A binder for this site on the NIPSNAP domain-containing protein from Chloroflexota faces a mixed chemical problem. It has to cover aromatic and aliphatic side chains, mostly on helices, while accommodating nearby aspartates and asparagines, which are costly to take out of water without a polar partner.

The target sequence is: MKYALRNTWVCQRGKSPEAMTGFKAVAENYRNMGVVTRLYVDISGDMDVIVMELEIDSLDGYFKDHRAFYAGMDDATKGLIDGLNENTSSGKRVLYEIIEL

The binder starts as this nanobody: QLQLQESGPGLVKPSETLSLTCTVSGGSMSSNFFAWGWIRQPPGKGLEWIGHISHKGVTQYNPSLENRVTISVDTSKNQFSLKLSSVTAADTAVYYCARGFIFLLGVGETNEDYRGQGTLVTVSS

Numbering runs sequentially along each chain and follows no antibody scheme. Residues belong to the binder unless labelled as the target's. Every structure here, and every gain, loss or tie, is a computational estimate rather than a measurement.

In the starting model, F33 of the CDR1 loop sits among target L5, Y30, I56, Y62 and H66. CDR2 gathers around target M33, while CDR3 combines hydrophobic packing with backbone hydrogen bonds to target N29. Each variant is built from, and compared with, the best design so far, called the parent sequence.

N32D+I53V is predicted to strengthen binding, and both edits are carried forward. In CDR1, D32 still packs against target I56 and bonds to the backbone of target D57, but trades a hydrogen bond to that side chain for a close approach of like charges. Position 53 in CDR2 only grazes target M33 before and after. These contacts do not explain the gain, and neither edit can be credited alone.

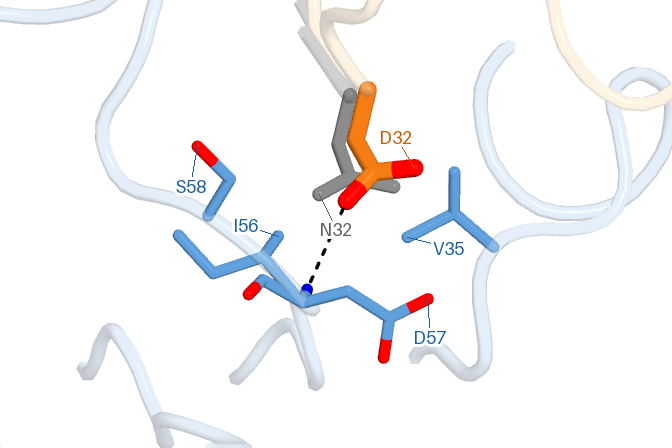
N32D is shown near target I56 and D57, with the old side chain gray, the new one orange and target residues blue. In every panel, a dashed line is a polar contact in that particular model; the text counts only contacts that most of the models share.

Q60H+F103V ranks far worse. In the parent sequence, Q60 of CDR2 rests on target M33, and F103 of CDR3 meets target Y30 and I81 while its backbone bonds to target N29. The variant cannot be placed reliably on the target, so the damage cannot be traced to either edit.

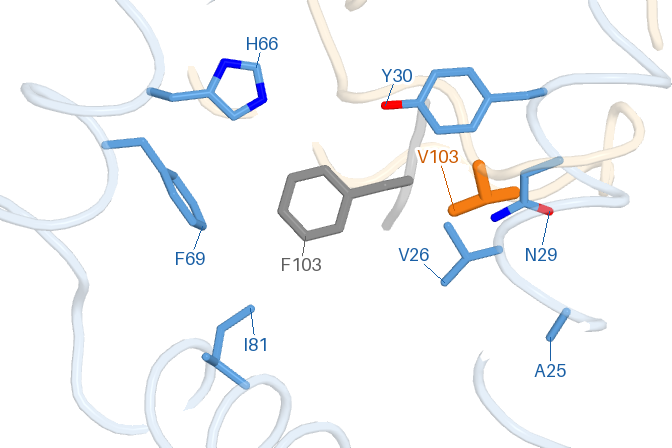
F103V is laid onto the parent's pose near target N29, Y30 and I81.

For I102V the predicted effect is neutral, and the parent sequence keeps isoleucine. Valine preserves this CDR3 residue's backbone hydrogen bond to target N29 and its packing with target N29, Y30 and M33. Both side chains are branched and nonpolar, and the extra carbon appears dispensable.

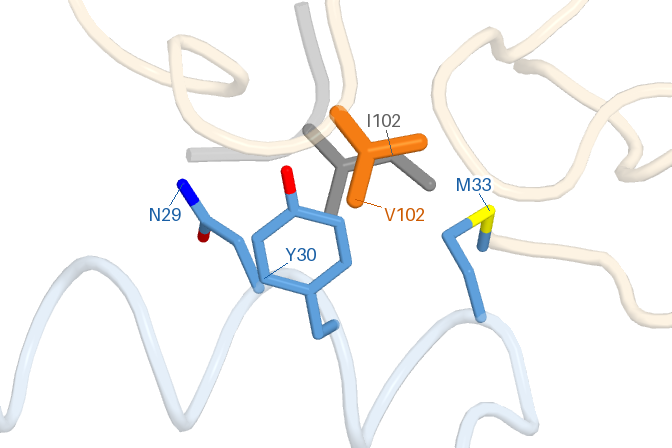
I102V is shown with target N29, Y30 and M33.

F34M+Q60T is expected to hurt greatly. In CDR1, F34 lies against target G61 and D65, whereas methionine reaches only the aspartate. Threonine, shorter than Q60, merely brushes target N32 and M33. The binder shifts and F33 loses target H66. Thinner packing at either edited position could be responsible.

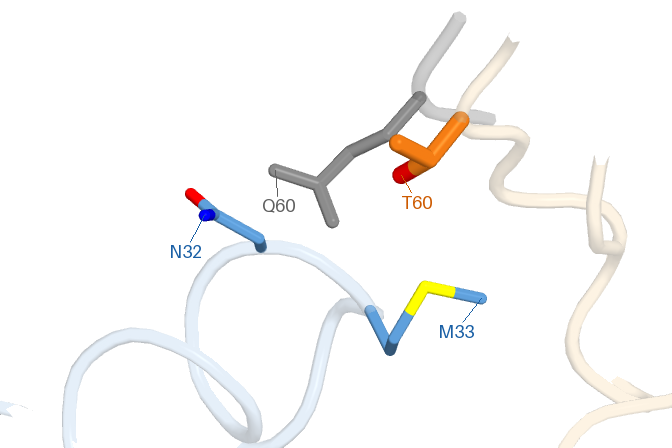
Q60T appears beside target N32 and M33.

The predicted effect of L104H is negative. This CDR3 side chain leaves target F69 for target T77 as the binder moves. New contacts form, including a hydrogen bond from S31 to target D65, but R99 loses its salt bridge to that aspartate, F33 loses target H66 and L105 loses target M33. A polar imidazole probably suits this greasy patch less well than leucine.

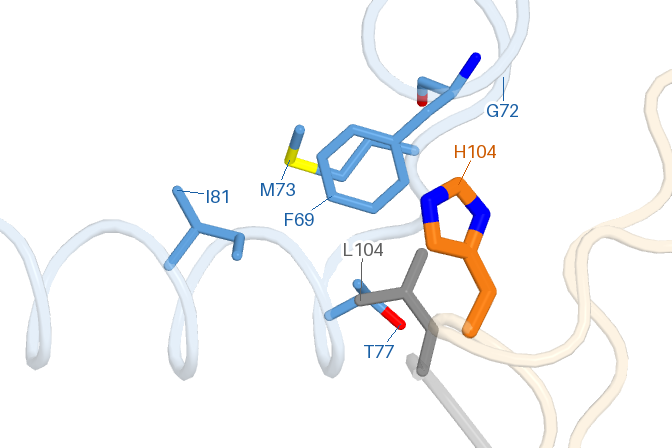
L104H is drawn with target F69, T77 and I81.

E112S ranks better and joins the parent sequence. Neither glutamate nor serine at this CDR3 position makes a lasting contact with the target. Removing a negative charge might ease the approach to an acidic site or alter the loop's shape, but the contacts offer no explanation.

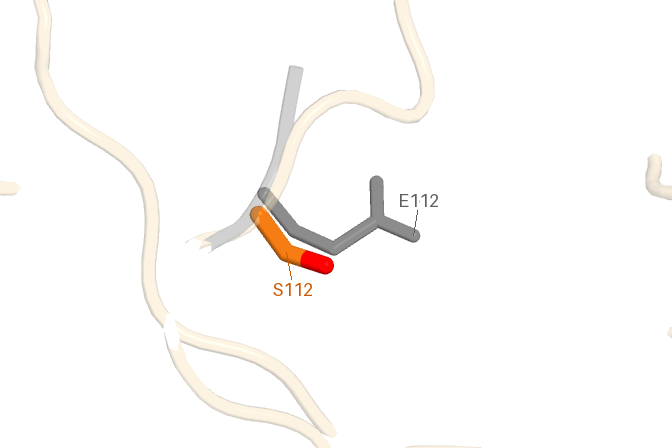
E112S is shown with no target residue close enough to draw.

F34Y+F103L is predicted to weaken binding sharply. Y34 keeps target D65 but loses target G61, while L103 keeps target N29, Y30 and F69 but loses target I81. Elsewhere L104 gains target T77, S31 parts from target D60 and F33 from target H66. Either the added hydroxyl or the reshaped CDR3 side chain could disturb the fit.

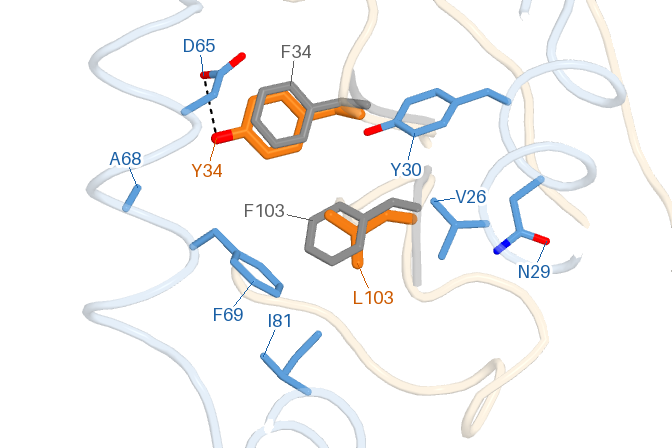
F34Y+F103L is shown among target Y30, D65, F69 and I81.

With V58P, the predicted effect is strongly negative. The parent's valine, in CDR2, packs against target M33, and the variant has no dependable binding geometry. Proline removes a backbone NH and restricts the chain, which may distort this part of the nanobody.

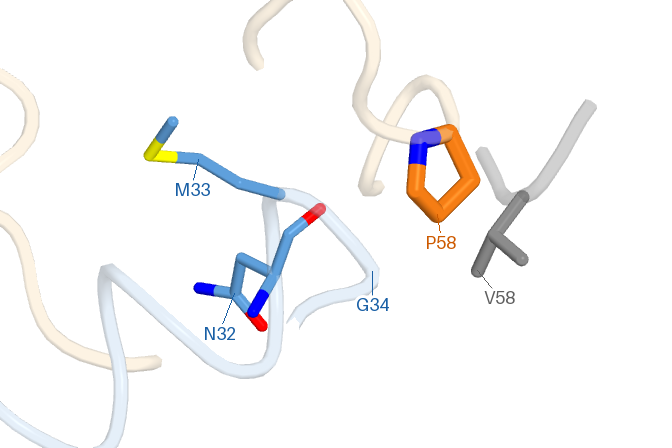
V58P appears with target N32, M33 and G34.

R99Y ranks far worse. Arginine at the base of CDR3 forms a salt bridge with target D65, and with tyrosine the model finds no convincing complex. Losing the charge pair is a plausible cause, although a rigid ring could also disrupt the loop's foundation.

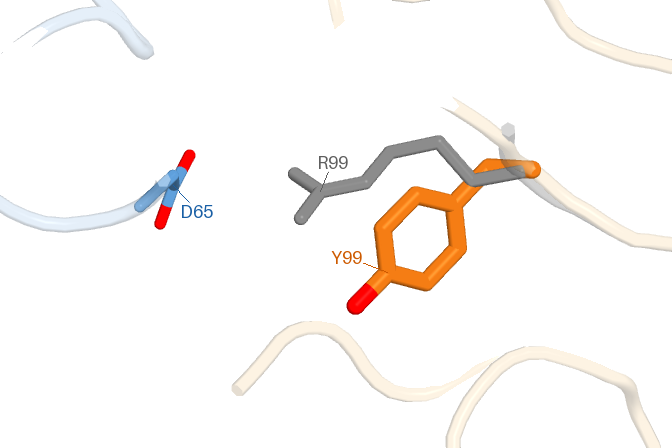
R99Y is laid onto the parent's pose beside target D65.

D32E+L105E is expected to hurt badly. In the parent sequence, D32 already sits close to the like charge of target D57, and L105 in CDR3 bonds through its backbone to target N29. The variant's placement is too uncertain to read contacts from. A longer acid at 32 or a new charge in a hydrophobic loop could each be costly.

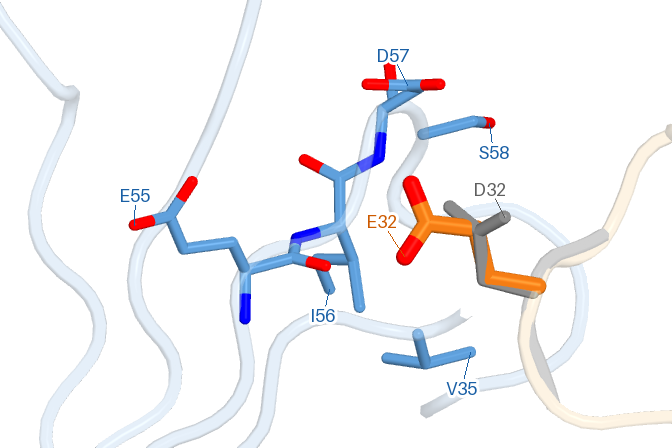
D32E is laid onto the parent's pose near target E55, I56 and D57.

F101M leaves predicted binding about the same and is not kept. The CDR3 phenylalanine touches target D65, H66 and F69, and methionine retains only the last. S31 and F34 also lose contacts, but F33 gains target G61 and F103 gains target V26 and Y70. Repacking by these neighbours may offset the missing ring.

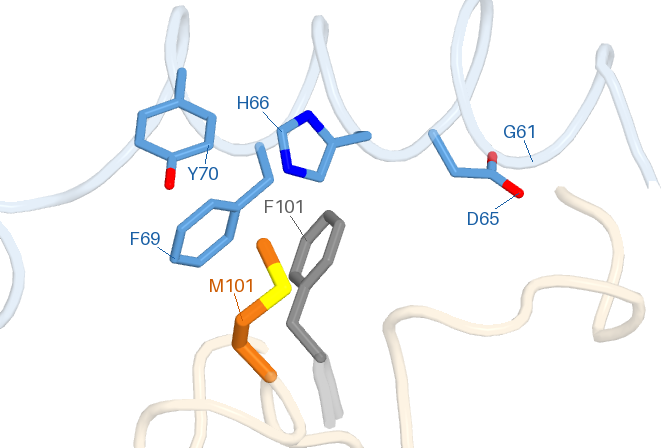
F101M is drawn with target D65, H66 and F69.

S30R ranks level with the parent sequence, so serine stays. Either residue at this CDR1 position only skims target S58 and D60, and arginine forms no salt bridge. S31 loses target D60 and F34 loses target G61, suggesting that those contacts are expendable.

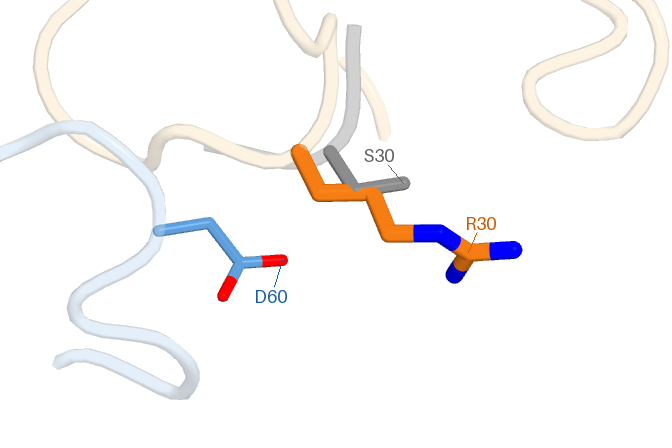
S30R is shown near target D60.

V58Q is predicted to weaken binding. Glutamine still lies against target M33, and S54 and K56 gain hydrogen bonds to the backbone of target M33 and G34, respectively. The contacts alone do not account for the decline. Compact, nonpolar valine may simply be a better neighbour for methionine, or a better support for CDR2.

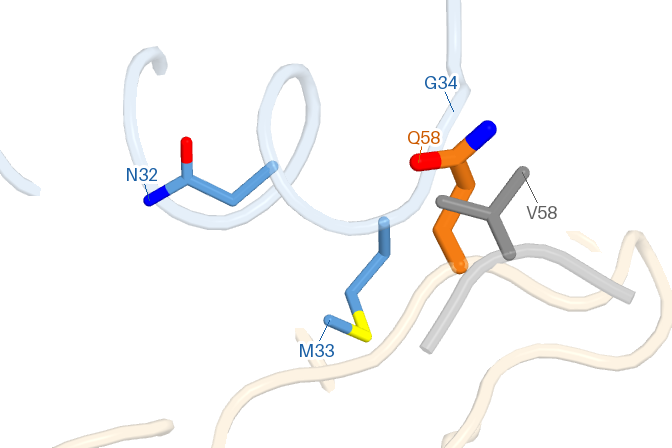
V58Q is drawn beside target N32, M33 and G34.

V58R ranks worse. Arginine reaches target G34 as well as target M33, and the same CDR2 hydrogen bonds appear. Across the interface, however, F33 and F101 both lose target H66, and F34 loses target G61. Accommodating a long, charged side chain here may come at the expense of aromatic packing elsewhere.

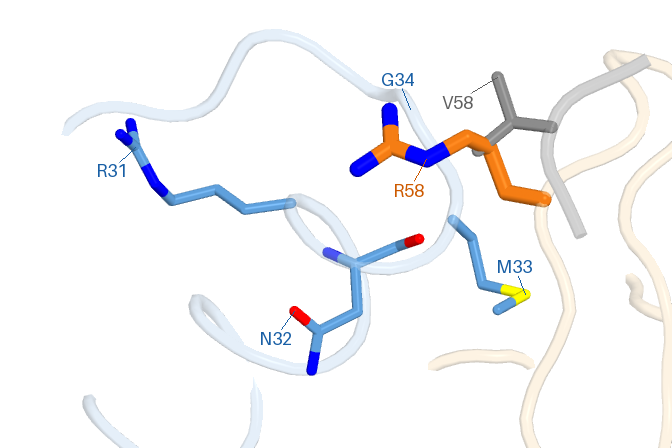
V58R is shown with target R31, N32, M33 and G34.

S54V has a large negative predicted effect. The CDR2 serine sits against target M33, and in some variants bonds to its backbone. With valine, no trustworthy arrangement emerges. The position may need serine's small size, its hydroxyl or both.

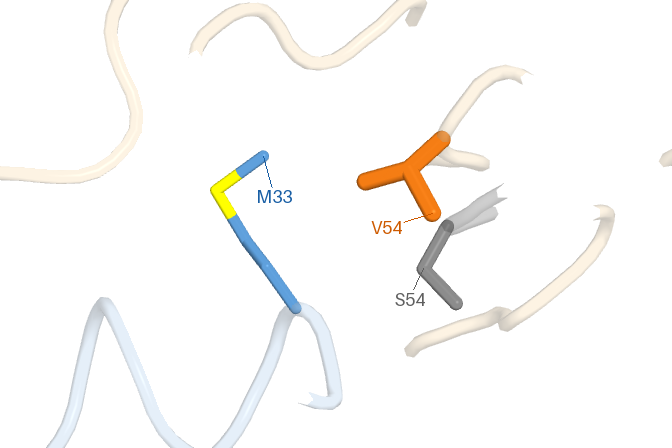
S54V appears next to target M33.

D32N+V58Y is expected to hurt considerably. Restoring asparagine removes the like-charge approach to target D57 while keeping the other contacts of position 32, and tyrosine spreads from target M33 onto target G34. S54 gains a hydrogen bond to the target's backbone, S31 switches from target D60 to target D65, and F33 gains target D65 but loses target H66. The result fits a preference for valine at 58, though the reversion may also contribute.

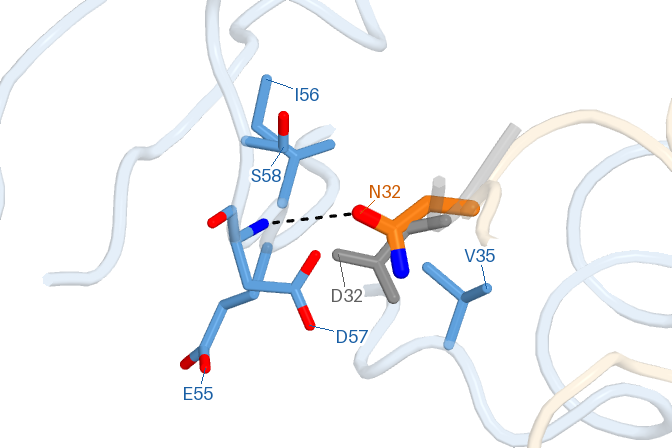
D32N is drawn with target V35, I56 and D57.

F103P is predicted to strengthen binding greatly and enters the parent sequence. Proline keeps the backbone hydrogen bond to target N29 and the packing with target Y30, gives up target F69 and I81, and adds target V26. Meanwhile F34 moves from target G61 to target F69, F33 gains target G61, F101 gains target Y70, and S31 leaves target D60. Proline's small ring may hold CDR3 in a suitable shape while making room for neighbouring aromatics. Valine and leucine at this position came only with other edits, so size and rigidity cannot be cleanly separated.

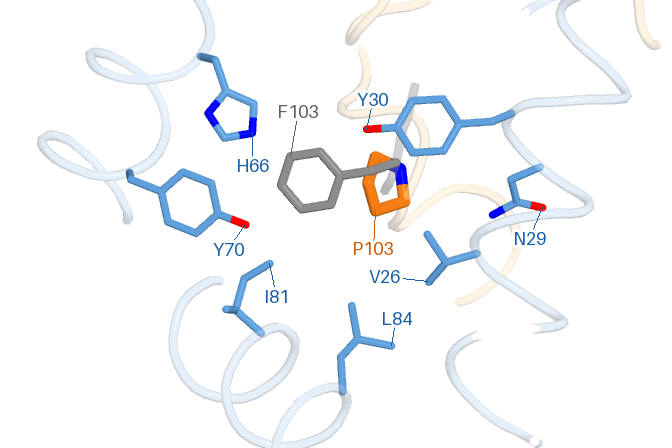
F103P is shown among target V26, N29, Y30 and Y70.

I102Y+D113M ranks far worse. In the parent's CDR3, I102 fits against target N29, Y30 and M33, and D113 touches target F69. The variant yields no reliable complex. Tyrosine may crowd a space that accepts isoleucine or valine, but losing the aspartate could matter too.

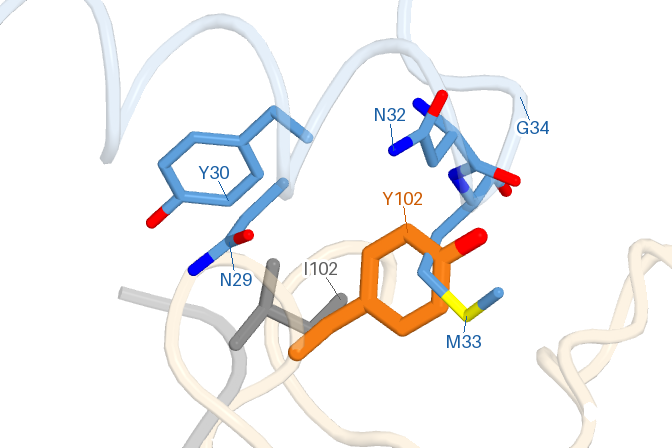
I102Y is laid onto the parent's pose near target N29, Y30 and M33.

For S31K+P103L, the predicted effect is strongly negative. In the parent sequence, S31 of CDR1 rests against target D65, and P103 against target V26 and Y30. Lysine could in principle pair with the aspartate, but the variant's position on the target is unresolved. Losing proline's constraint is a reasonable suspect, as is the added bulk at 31.

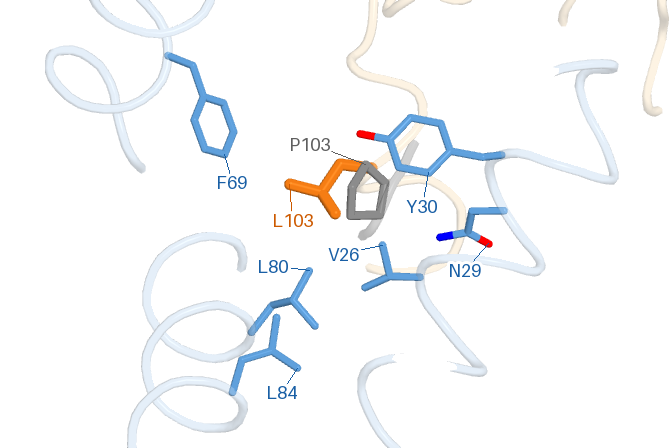
P103L is drawn with target V26, N29, Y30 and F69.

The best design overall carries N32D+I53V+F103P+E112S and ranks far better than the start, with a confidently modelled interface.

Its sequence is: QLQLQESGPGLVKPSETLSLTCTVSGGSMSSDFFAWGWIRQPPGKGLEWIGHVSHKGVTQYNPSLENRVTISVDTSKNQFSLKLSSVTAADTAVYYCARGFIPLLGVGETNSDYRGQGTLVTVSS

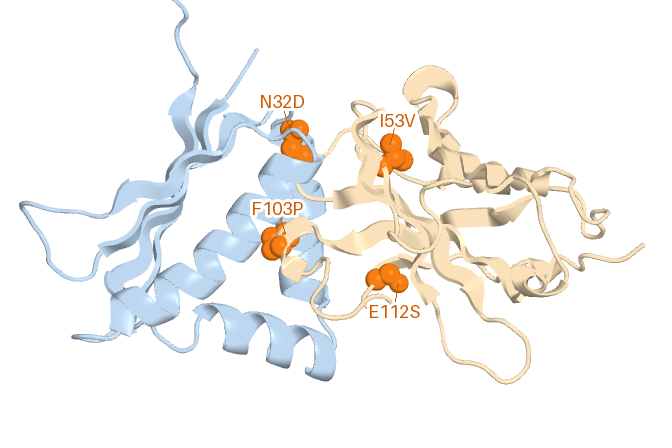
The whole final complex shows the target in pale blue and the binder in pale orange, with side chains that differ from the start as orange spheres.

Against this target, the predictions favor a hydrophobic core shared between CDR1 and CDR3. F33 supplies an aromatic ring among target L5, Y30, I56, Y62 and H66, and every variant seen to lose its contact with that histidine ranks lower. F34 covers target D65 and F69. F101 reaches target H66, F69, Y70 and I81, though methionine is tolerated there in an earlier parent sequence. The favored loop continues with isoleucine or valine at 102, proline at 103 and leucine at 104, which ends up against target L80, I81 and L84. The backbone at 102, 103 and 105 stays in position to bond to target N29.

Around target M33, the predictions favor compact side chains, serine at 54 and valine at 58. K56 offers a positive partner to target D57, whose backbone bonds to D32. Arginine is preferred to tyrosine at 99, although its salt bridge is absent from the final model, and serine is preferred to glutamate at 112. The changes they argue against are proline or long polar side chains at 58, valine at 54, histidine at 104, and peripheral contacts gained at the cost of the central aromatic packing.